The target is high-potential iron-sulfur protein.

Target sequence: MKTSRRHFLMLSVGMSSSLMLSRIAFADTADTLSEADPKAQAVGYKEDASMVDKAKFPAYTAGQTCANCSLFQGKATDTYGGCTLFGDKQVAARGWCSSYSNM

Starting nanobody sequence, numbered sequentially along the chain: EVQLVESGGGLVQPGGSLRLSCAASGFPIDDYTISWVRQAPGKGLEWIGRINMNGNPNYNPSLESLVTISRDNSKNTLYLQMNSLRAEDTATYYCARLDPTELGYIGYHGSYVWGQGTTVTVSS

A model of the two together, with the target as the first chain:
């Protein structure tokens, strides 16, 4: 049930554009890497680094996040940004995965 | 052929400033994250900072007030400006291009193309 019916209907009639149609596929979930994505699971991606299972990922150290990872393509102040491993998806700046690199 | 060549090193007095260059060939410098890293004699590698494809820099917090990384895409060159140099800044300085591997081959992404380095000596 994705959208409320009202939300969906308003967008199909509403303005343009800037409004919405291309972005409404629920941009946040459509453009962001899901933890359920098989590629995300392969590297243990979490949107919140504090939720990383340290028993499964013993190399994880507190303070490591996408925001300070070499693969992150956003600014330090962004809450989401691109990641070289996931091309067309955005990762949470406070997230983490086992491909973390800090150099 | 992919190549990085650092230059601008030399002897400098304490308190001085120096700008290092990293000239890239064989690829556009704004298609990759490029890092500056240094190695003092007898020590391990110390990360200085990097600039990502979009031109956003990130710095080692302990060096952030002393260094600035910039890039000139028209010259395909990365720069490291260093100020208030001290004897402990004596090191060989490298630039390194991050080559992310595809997800199916993730070897941890210490896959870097390195330059040969340029040596900075800070001595009174």
């Amino acid at each position: 049930m994705k959208t409320s019916r009202r939300h969906f209907l308003m967008l199909s009639v509403g303005m343009s554009s800037s409004l919405m149609l291309s972005r409404i596929a629920f941009a946040d979930t459509a453009d962001t890497l899901s933890e359920a994505d098989p590629k995300a699971q392969a590297v243990g991606y979490k949107e919140d680094a504090s939720m990383v299972d340290k028993a499964k990922f013993p190399a994880y150290t507190a303070g490591q996040t996408c925001a300070n990872c070499s693969l992150f393509q956003g600014k330090a102040t962004d809450t989401y940004g691109g990641c070289t491993l996931f091309g067309d998806k955005q990762v949470a700046a406070r997230g983490w995965c086992s491909s973390y690199s800090n150099m | 052929e992919v190549q990085l060549v650092e230059s601008g090193g030399g002897l400098v007095q304490p308190g001085g400033s120096l700008r290092l260059s990293c000239a890239a060939s064989g690829f556009p410098i704004d298609d990759y994250t490029i890092s500056w890293v240094r190695q003092a004699p007898g020590k391990g590698l110390e990360w200085i900072g990097r600039i990502n494809m979009n031109g956003n820099p990130n710095y080692n917090p302990s060096l952030e007030s002393l260094v600035t990384i910039s890039r000139d895409n028209s010259k395909n060159t990365l720069y490291l400006q260093m100020n208030s140099l001290r004897a402990e800044d004596t090191a060989t300085y490298y630039c390194a291009r991050l080559d992310p591997t595809e997800l199916g081959y993730i070897g941890y992404h210490g896959s870097y193309v390195w330059g040969q380095g340029t040596t900075v000596t800070v001595s009174s």

All structures and outcomes below are predictions from computer models, and none has been checked in an experiment.

## Variant 1: Y112F

Binder Y112, in CDR3, hydrogen-bonds to target S101 and rests against target M103. If you tried Y112F, what outcome for binding would you anticipate?

Result: Essentially no predicted change. F112 keeps the M103 contact without the hydrogen bond, so the hydroxyl appears dispensable. The starting design remains the parent, the best design so far, from which the next variant is made.

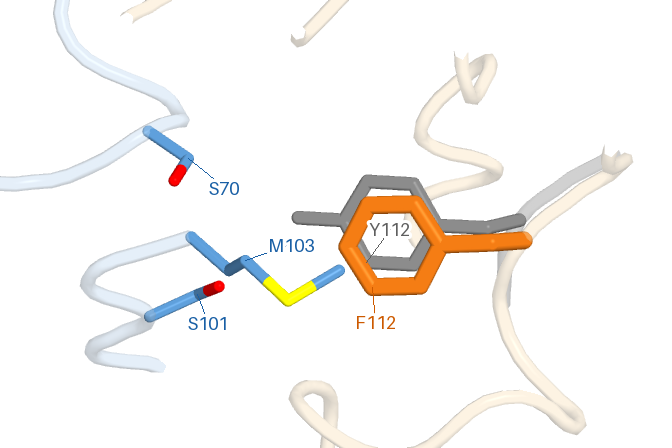
Y112F, with the old side chain gray, the new one orange and target S70, S101 and M103 blue. Only one of the repeated predictions is pictured each time, with dashes for its possible hydrogen bonds; the text follows the consensus of the predictions, so the two can differ.

## Variant 2: L103I

Binder L103, in CDR3, lies against target K39, L85 and F86. Suppose L103I were present. Would the nanobody become a poorer binder?

Result: No, it is predicted to be about as good as before. I103 only grazes L85, suggesting that the leucine's contacts contribute little. The parent stays.

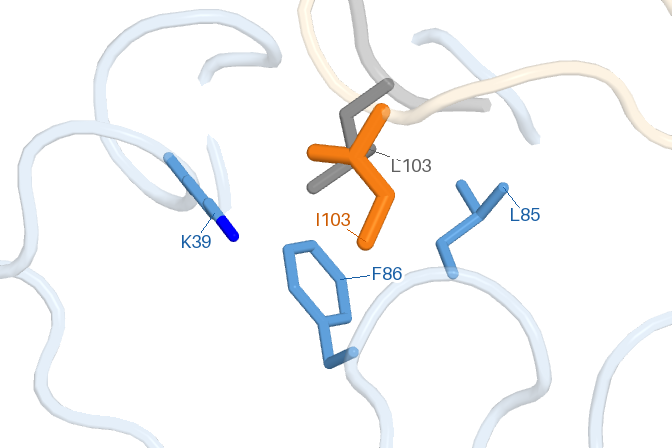
L103I beside target K39, L85 and F86.

## Variant 3: N52D + Y112E

Binder N52, in CDR2, hydrogen-bonds to the target backbone at F72, Q73 and G74, while Y112 meets target S101 and M103. Does N52D + Y112E make a weaker binder?

Result: Yes, far weaker in the prediction, and the pair is dropped. No reliable bound arrangement emerges. Negative charge may suit neither backbone carbonyls nor a methionine, but either substitution could be responsible.

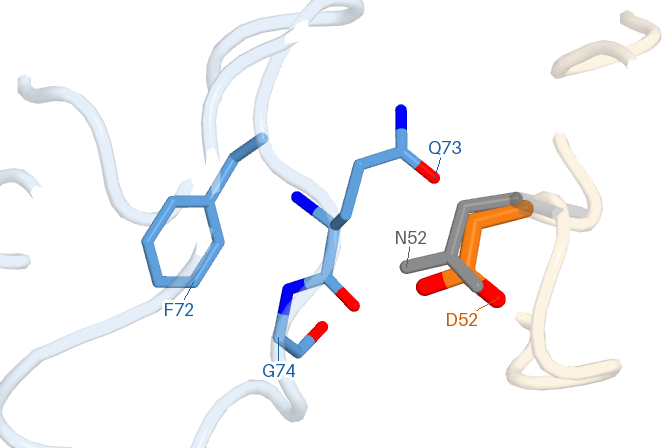
N52D laid onto the parent's pose, with target F72, Q73 and G74.

## Variant 4: M53I + Y112F

Binder M53, in CDR2, touches target Q73 and bonds to it through its own backbone; Y112 contacts target S101 and M103. Could you tell me whether M53I + Y112F tends to improve or spoil binding?

Result: It seems to do neither in the model, so the parent stands. I53 keeps both Q73 interactions and F112 still meets M103. A backbone hydrogen bond needs no particular side chain, which may explain the tolerance at 53.

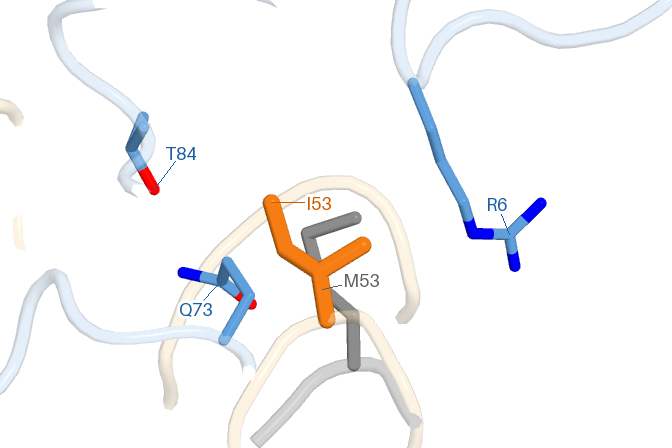
M53I with target R6, Q73 and T84.

## Variant 5: L98F

Binder L98, in CDR3, sits against target S70 and L71. What happens to binding in the L98F variant?

Result: Predicted binding likely stays put. F98 keeps both contacts and reaches target S101 as well. There seems to be room for the ring but no reward for it, and leucine is retained.

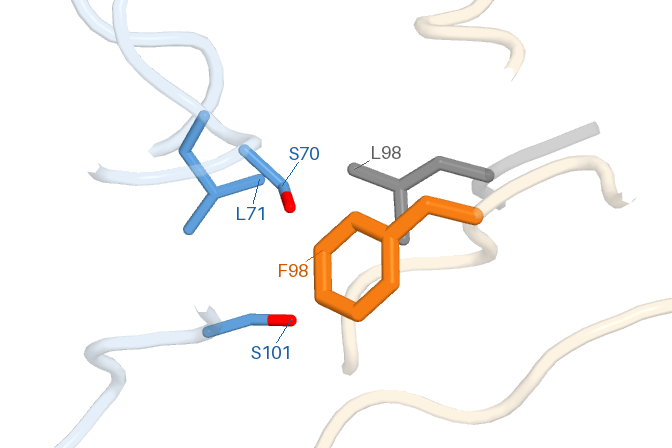
L98F beside target S70, L71 and S101.

## Variant 6: I106G + G110L

In the binder's CDR3, I106 only brushes target V43, and G110 has no lasting target contact. Does I106G + G110L gain or lose affinity compared with the parent?

Result: It gains a great deal of predicted affinity and becomes the parent. L110 settles against target L71, while G106 skims target A42. Binder Y108 now touches target L85 and hydrogen-bonds to its backbone, although binder N58 and L103 lose contacts. Leucine plausibly covers a hydrophobic patch, and glycine may let the loop reposition Y108, but their shares cannot be separated.

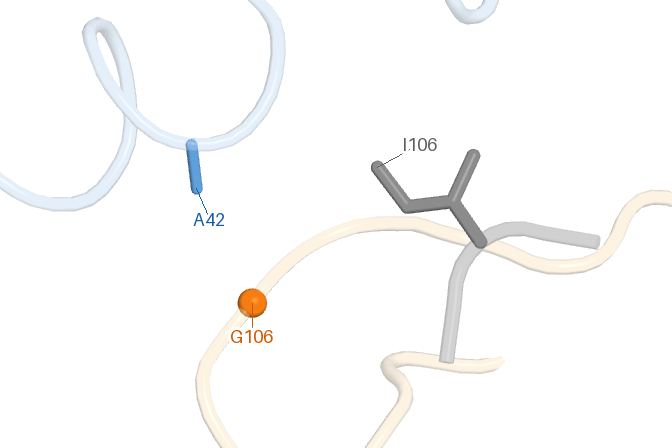
I106G near target A42, with the old binder laid onto the new pose.

## Variant 7: N54S

Binder N54, in CDR2, hydrogen-bonds to the backbone of target Q73. What would you anticipate from N54S?

Result: Essentially no change in computed binding. Serine makes the same bond, so either small polar residue appears to serve. The parent keeps N54.

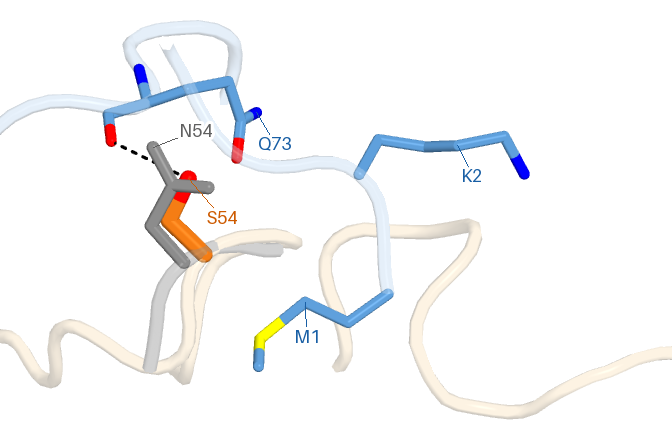
N54S with target M1, K2 and Q73.

## Variant 8: Y112W

Binder Y112 still bonds to target S101 and leans on target M103. Suppose Y112W were present. Would this be a poorer binder?

Result: No, it is predicted to be a better one, and Y112W is carried forward. W112 contacts M103 without the S101 bond, and binder R50 loses a hydrogen bond to target S70. Since phenylalanine made no difference here, the gain may come from tryptophan's broader ring covering the methionine more fully.

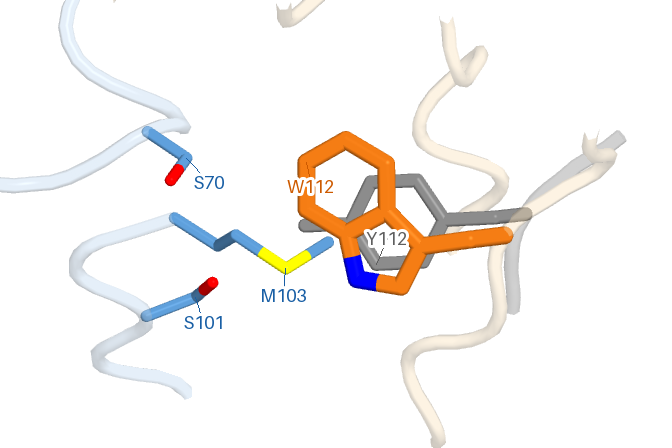
Y112W beside target S70, S101 and M103.

## Variant 9: W112I

Binder W112 now lies against target M103. Does W112I weaken binding?

Result: Yes, modelled binding is weaker, so tryptophan stays. I112 still touches M103, but binder V37 no longer does, binder T33 loses its bond to the target S70 backbone, and hydrogen bonds around target N102 and M103 rearrange. A compact, branched side chain probably supports this end of the target less well than a wide ring.

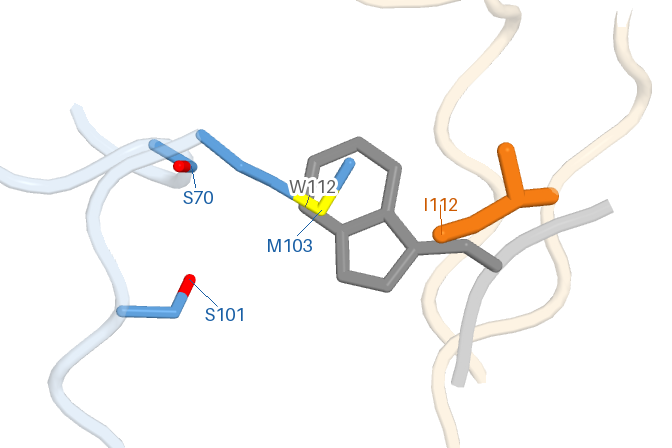
W112I beside target S70, S101 and M103.

## Variant 10: R50K + L98H

Binder R50, in CDR2, hydrogen-bonds to the backbone of target N68, C69 and N102 and presses on S70. Binder L98 touches target S70 and L71. Would you say R50K + L98H tends to improve or spoil binding?

Result: It is predicted to spoil it badly and is not kept. The model cannot place the binder with confidence. Lysine keeps arginine's charge but lacks its spread of hydrogen-bond donors, while histidine brings polarity beside L71; either could contribute.

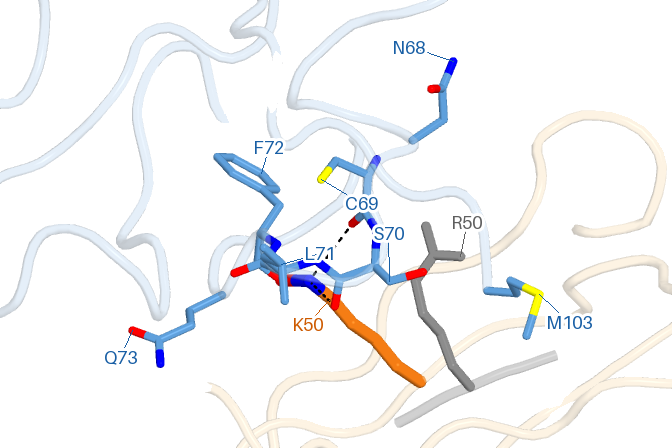
R50K with target N68 through Q73 and M103.

## Variant 11: R50K + P100K

Binder R50 links the target backbone at N68, C69 and N102, and P100, in CDR3, rests on target L71 and L85. What happens to binding with R50K + P100K?

Result: Predicted binding falls sharply, leaving the parent in place. Again there is no dependable pose. The shared R50K is a suspect, but a charged lysine at 100 could also be costly next to the target's leucines.

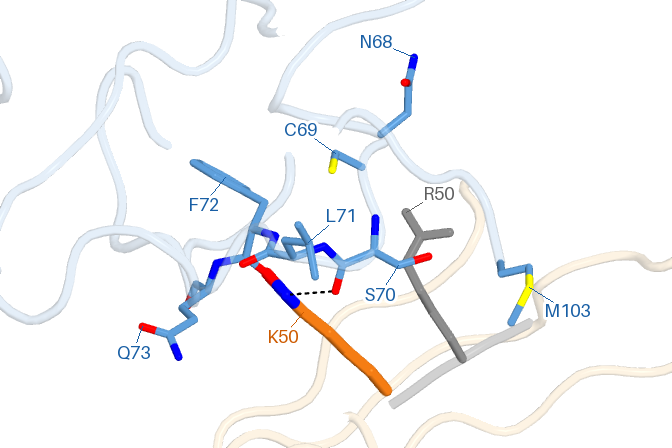
R50K shown against target N68 through Q73 and M103.

## Variant 12: R50V + G106M

Binder R50 bonds to target N68, C69 and N102, whereas G106 hardly reaches target A42. Does R50V + G106M gain or lose affinity relative to the parent?

Result: It loses a great deal of computed affinity and is set aside. No trustworthy complex is obtained. Valine's side chain cannot supply arginine's hydrogen bonds, a plausible cause, though methionine at 106 might also disturb CDR3.

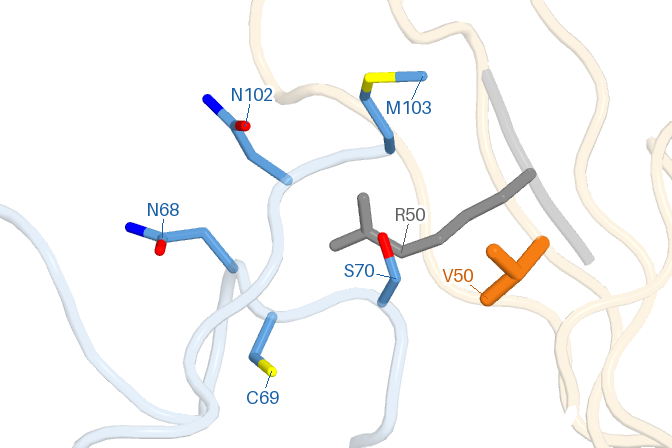
R50V with target N68, C69, S70, N102 and M103.

## Variant 13: R50T + N54S

Binder R50 holds the target backbone at N68, C69 and N102, and N54 holds it at Q73. If you tried R50T + N54S, what would you expect?

Result: A large predicted decline, so the parent is unchanged. The binder shifts: T50 bonds to the target S70 backbone, S54 loses steady contact, and binder T33 and N52 lose hydrogen bonds. A new salt bridge from binder E102 to target K39 does not compensate. N54S alone was neutral in an earlier parent, which points to the loss of arginine's long reach.

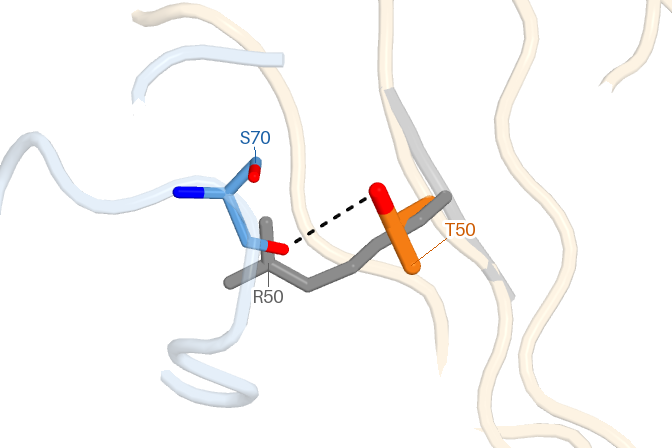
R50T near target S70, with the old binder laid onto the new pose.

## Variant 14: D31T

Binder D31, in CDR1, makes no consistent contact with the target. With D31T present, would the nanobody bind more poorly?

Result: No, it is expected to bind about as well. T31 does not engage the target either, which probably explains the indifference. The parent keeps D31.

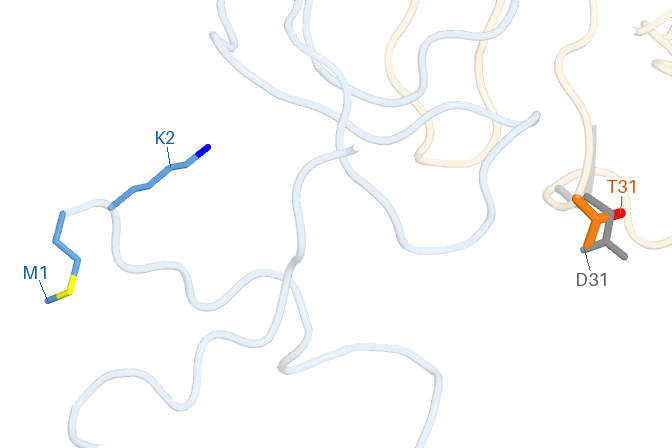
D31T with target M1 and K2.

## Variant 15: S35W

Binder S35, in CDR1, hydrogen-bonds to the backbone of target M103. Does S35W make the nanobody a weaker binder?

Result: Yes, much weaker by prediction, and serine stays. The model finds no convincing way to dock the variant. Tryptophan probably crowds the space that receives the target's last residue, besides removing the serine hydroxyl.

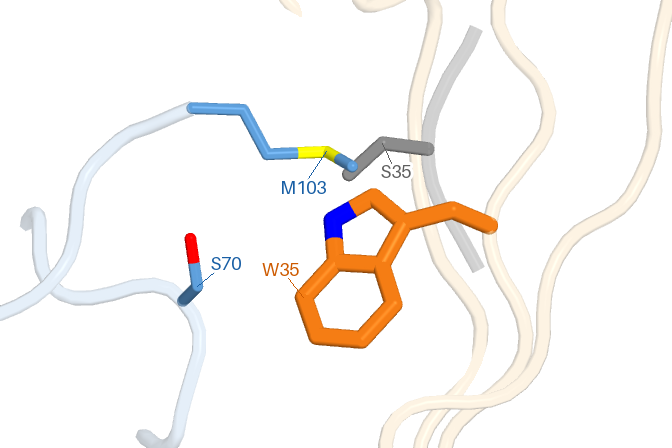
S35W beside target S70 and M103.

## Variant 16: N58T + L98W

Binder N58, in CDR2, lightly brushes target A67 and A76, and L98 lies on target S70 and L71. Could you say whether N58T + L98W improves or spoils binding?

Result: It spoils modelled binding severely and is discarded. T58 has no stable contact, and W98 touches target L71 and T84 but leaves S70. Binder N56 loses its hold on target Q73 and G74, though R50 gains a bond to the target M103 backbone. Tryptophan may be too bulky where phenylalanine fitted, but N58T could share the blame.

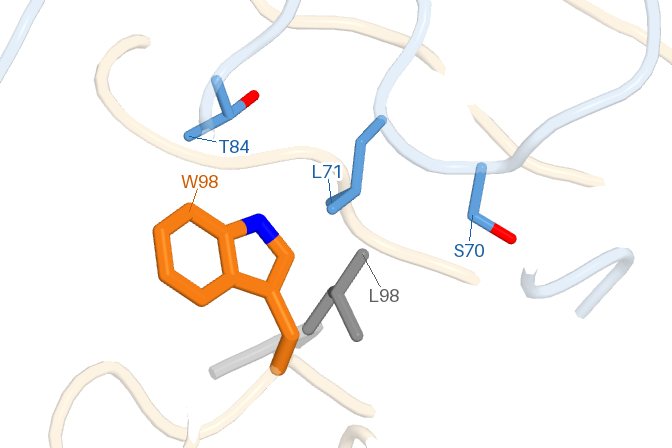
L98W beside target S70, L71 and T84.

## Variant 17: N58H + P100V

Binder N58 makes only glancing contact with target A67 and A76, while P100 sits against target L71 and L85. What happens to binding in the N58H + P100V variant?

Result: Predicted binding goes up, and both substitutions are kept. H58 lies against target F72 and A76 and hydrogen-bonds to the G74 backbone. V100 only grazes target L71, T84 and L85, and binder R50 loses its bond to the target N102 backbone. The histidine ring may fit this loop better than asparagine, but neither substitution is tested alone.

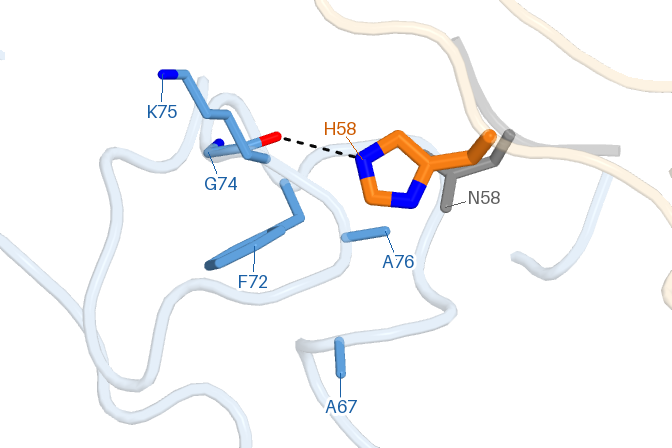
N58H with target A67, F72, G74, K75 and A76.

## What does this target want from a binder?

The best design overall carries N58H + P100V + I106G + G110L + Y112W. It has a confidently modelled interface and is predicted to bind far better than the start.

Final sequence: EVQLVESGGGLVQPGGSLRLSCAASGFPIDDYTISWVRQAPGKGLEWIGRINMNGNPHYNPSLESLVTISRDNSKNTLYLQMNSLRAEDTATYYCARLDVTELGYGGYHLSWVWGQGTTVTVSS

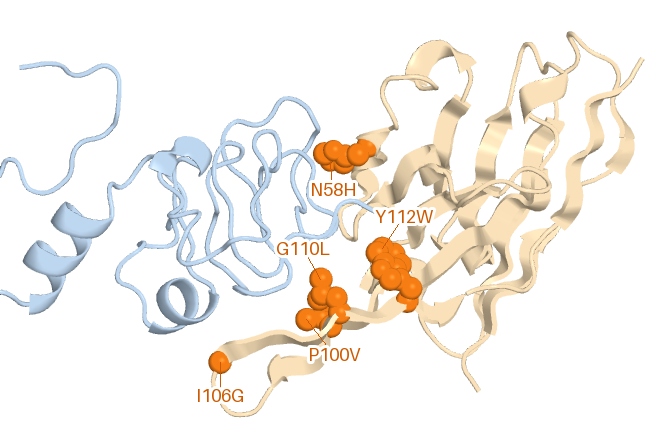
The final complex, with the target pale blue, the binder pale orange and side chains that differ from the start as orange spheres.

The predictions favor polar side chains that hydrogen-bond to the backbone of the target loop from N68 to G74. Binder T33, R50, N52, N54, N56 and H58 fill this role. Arginine at 50 looks especially important: every variant replacing it fares far worse, although each also carries a second substitution.

They also favor hydrophobic cover for two patches. Target M103 is surrounded by binder V37, W47, W112 and W114, with tryptophan the best residue tried at 112 and small S35 bonding to the methionine's backbone. Target L71 and L85 are met by binder L98, L110 and Y108, in a CDR3 with glycine at 106.

The conservative substitutions tried at binder positions 31, 53, 54 and 103 make little predicted difference. The predictions argue against bulk at 35 and against trading the ring at 112 for isoleucine. Less certainly, because the evidence comes from pairs, they disfavor acidic residues at 52 and 112, lysine at 100, and histidine or tryptophan at 98.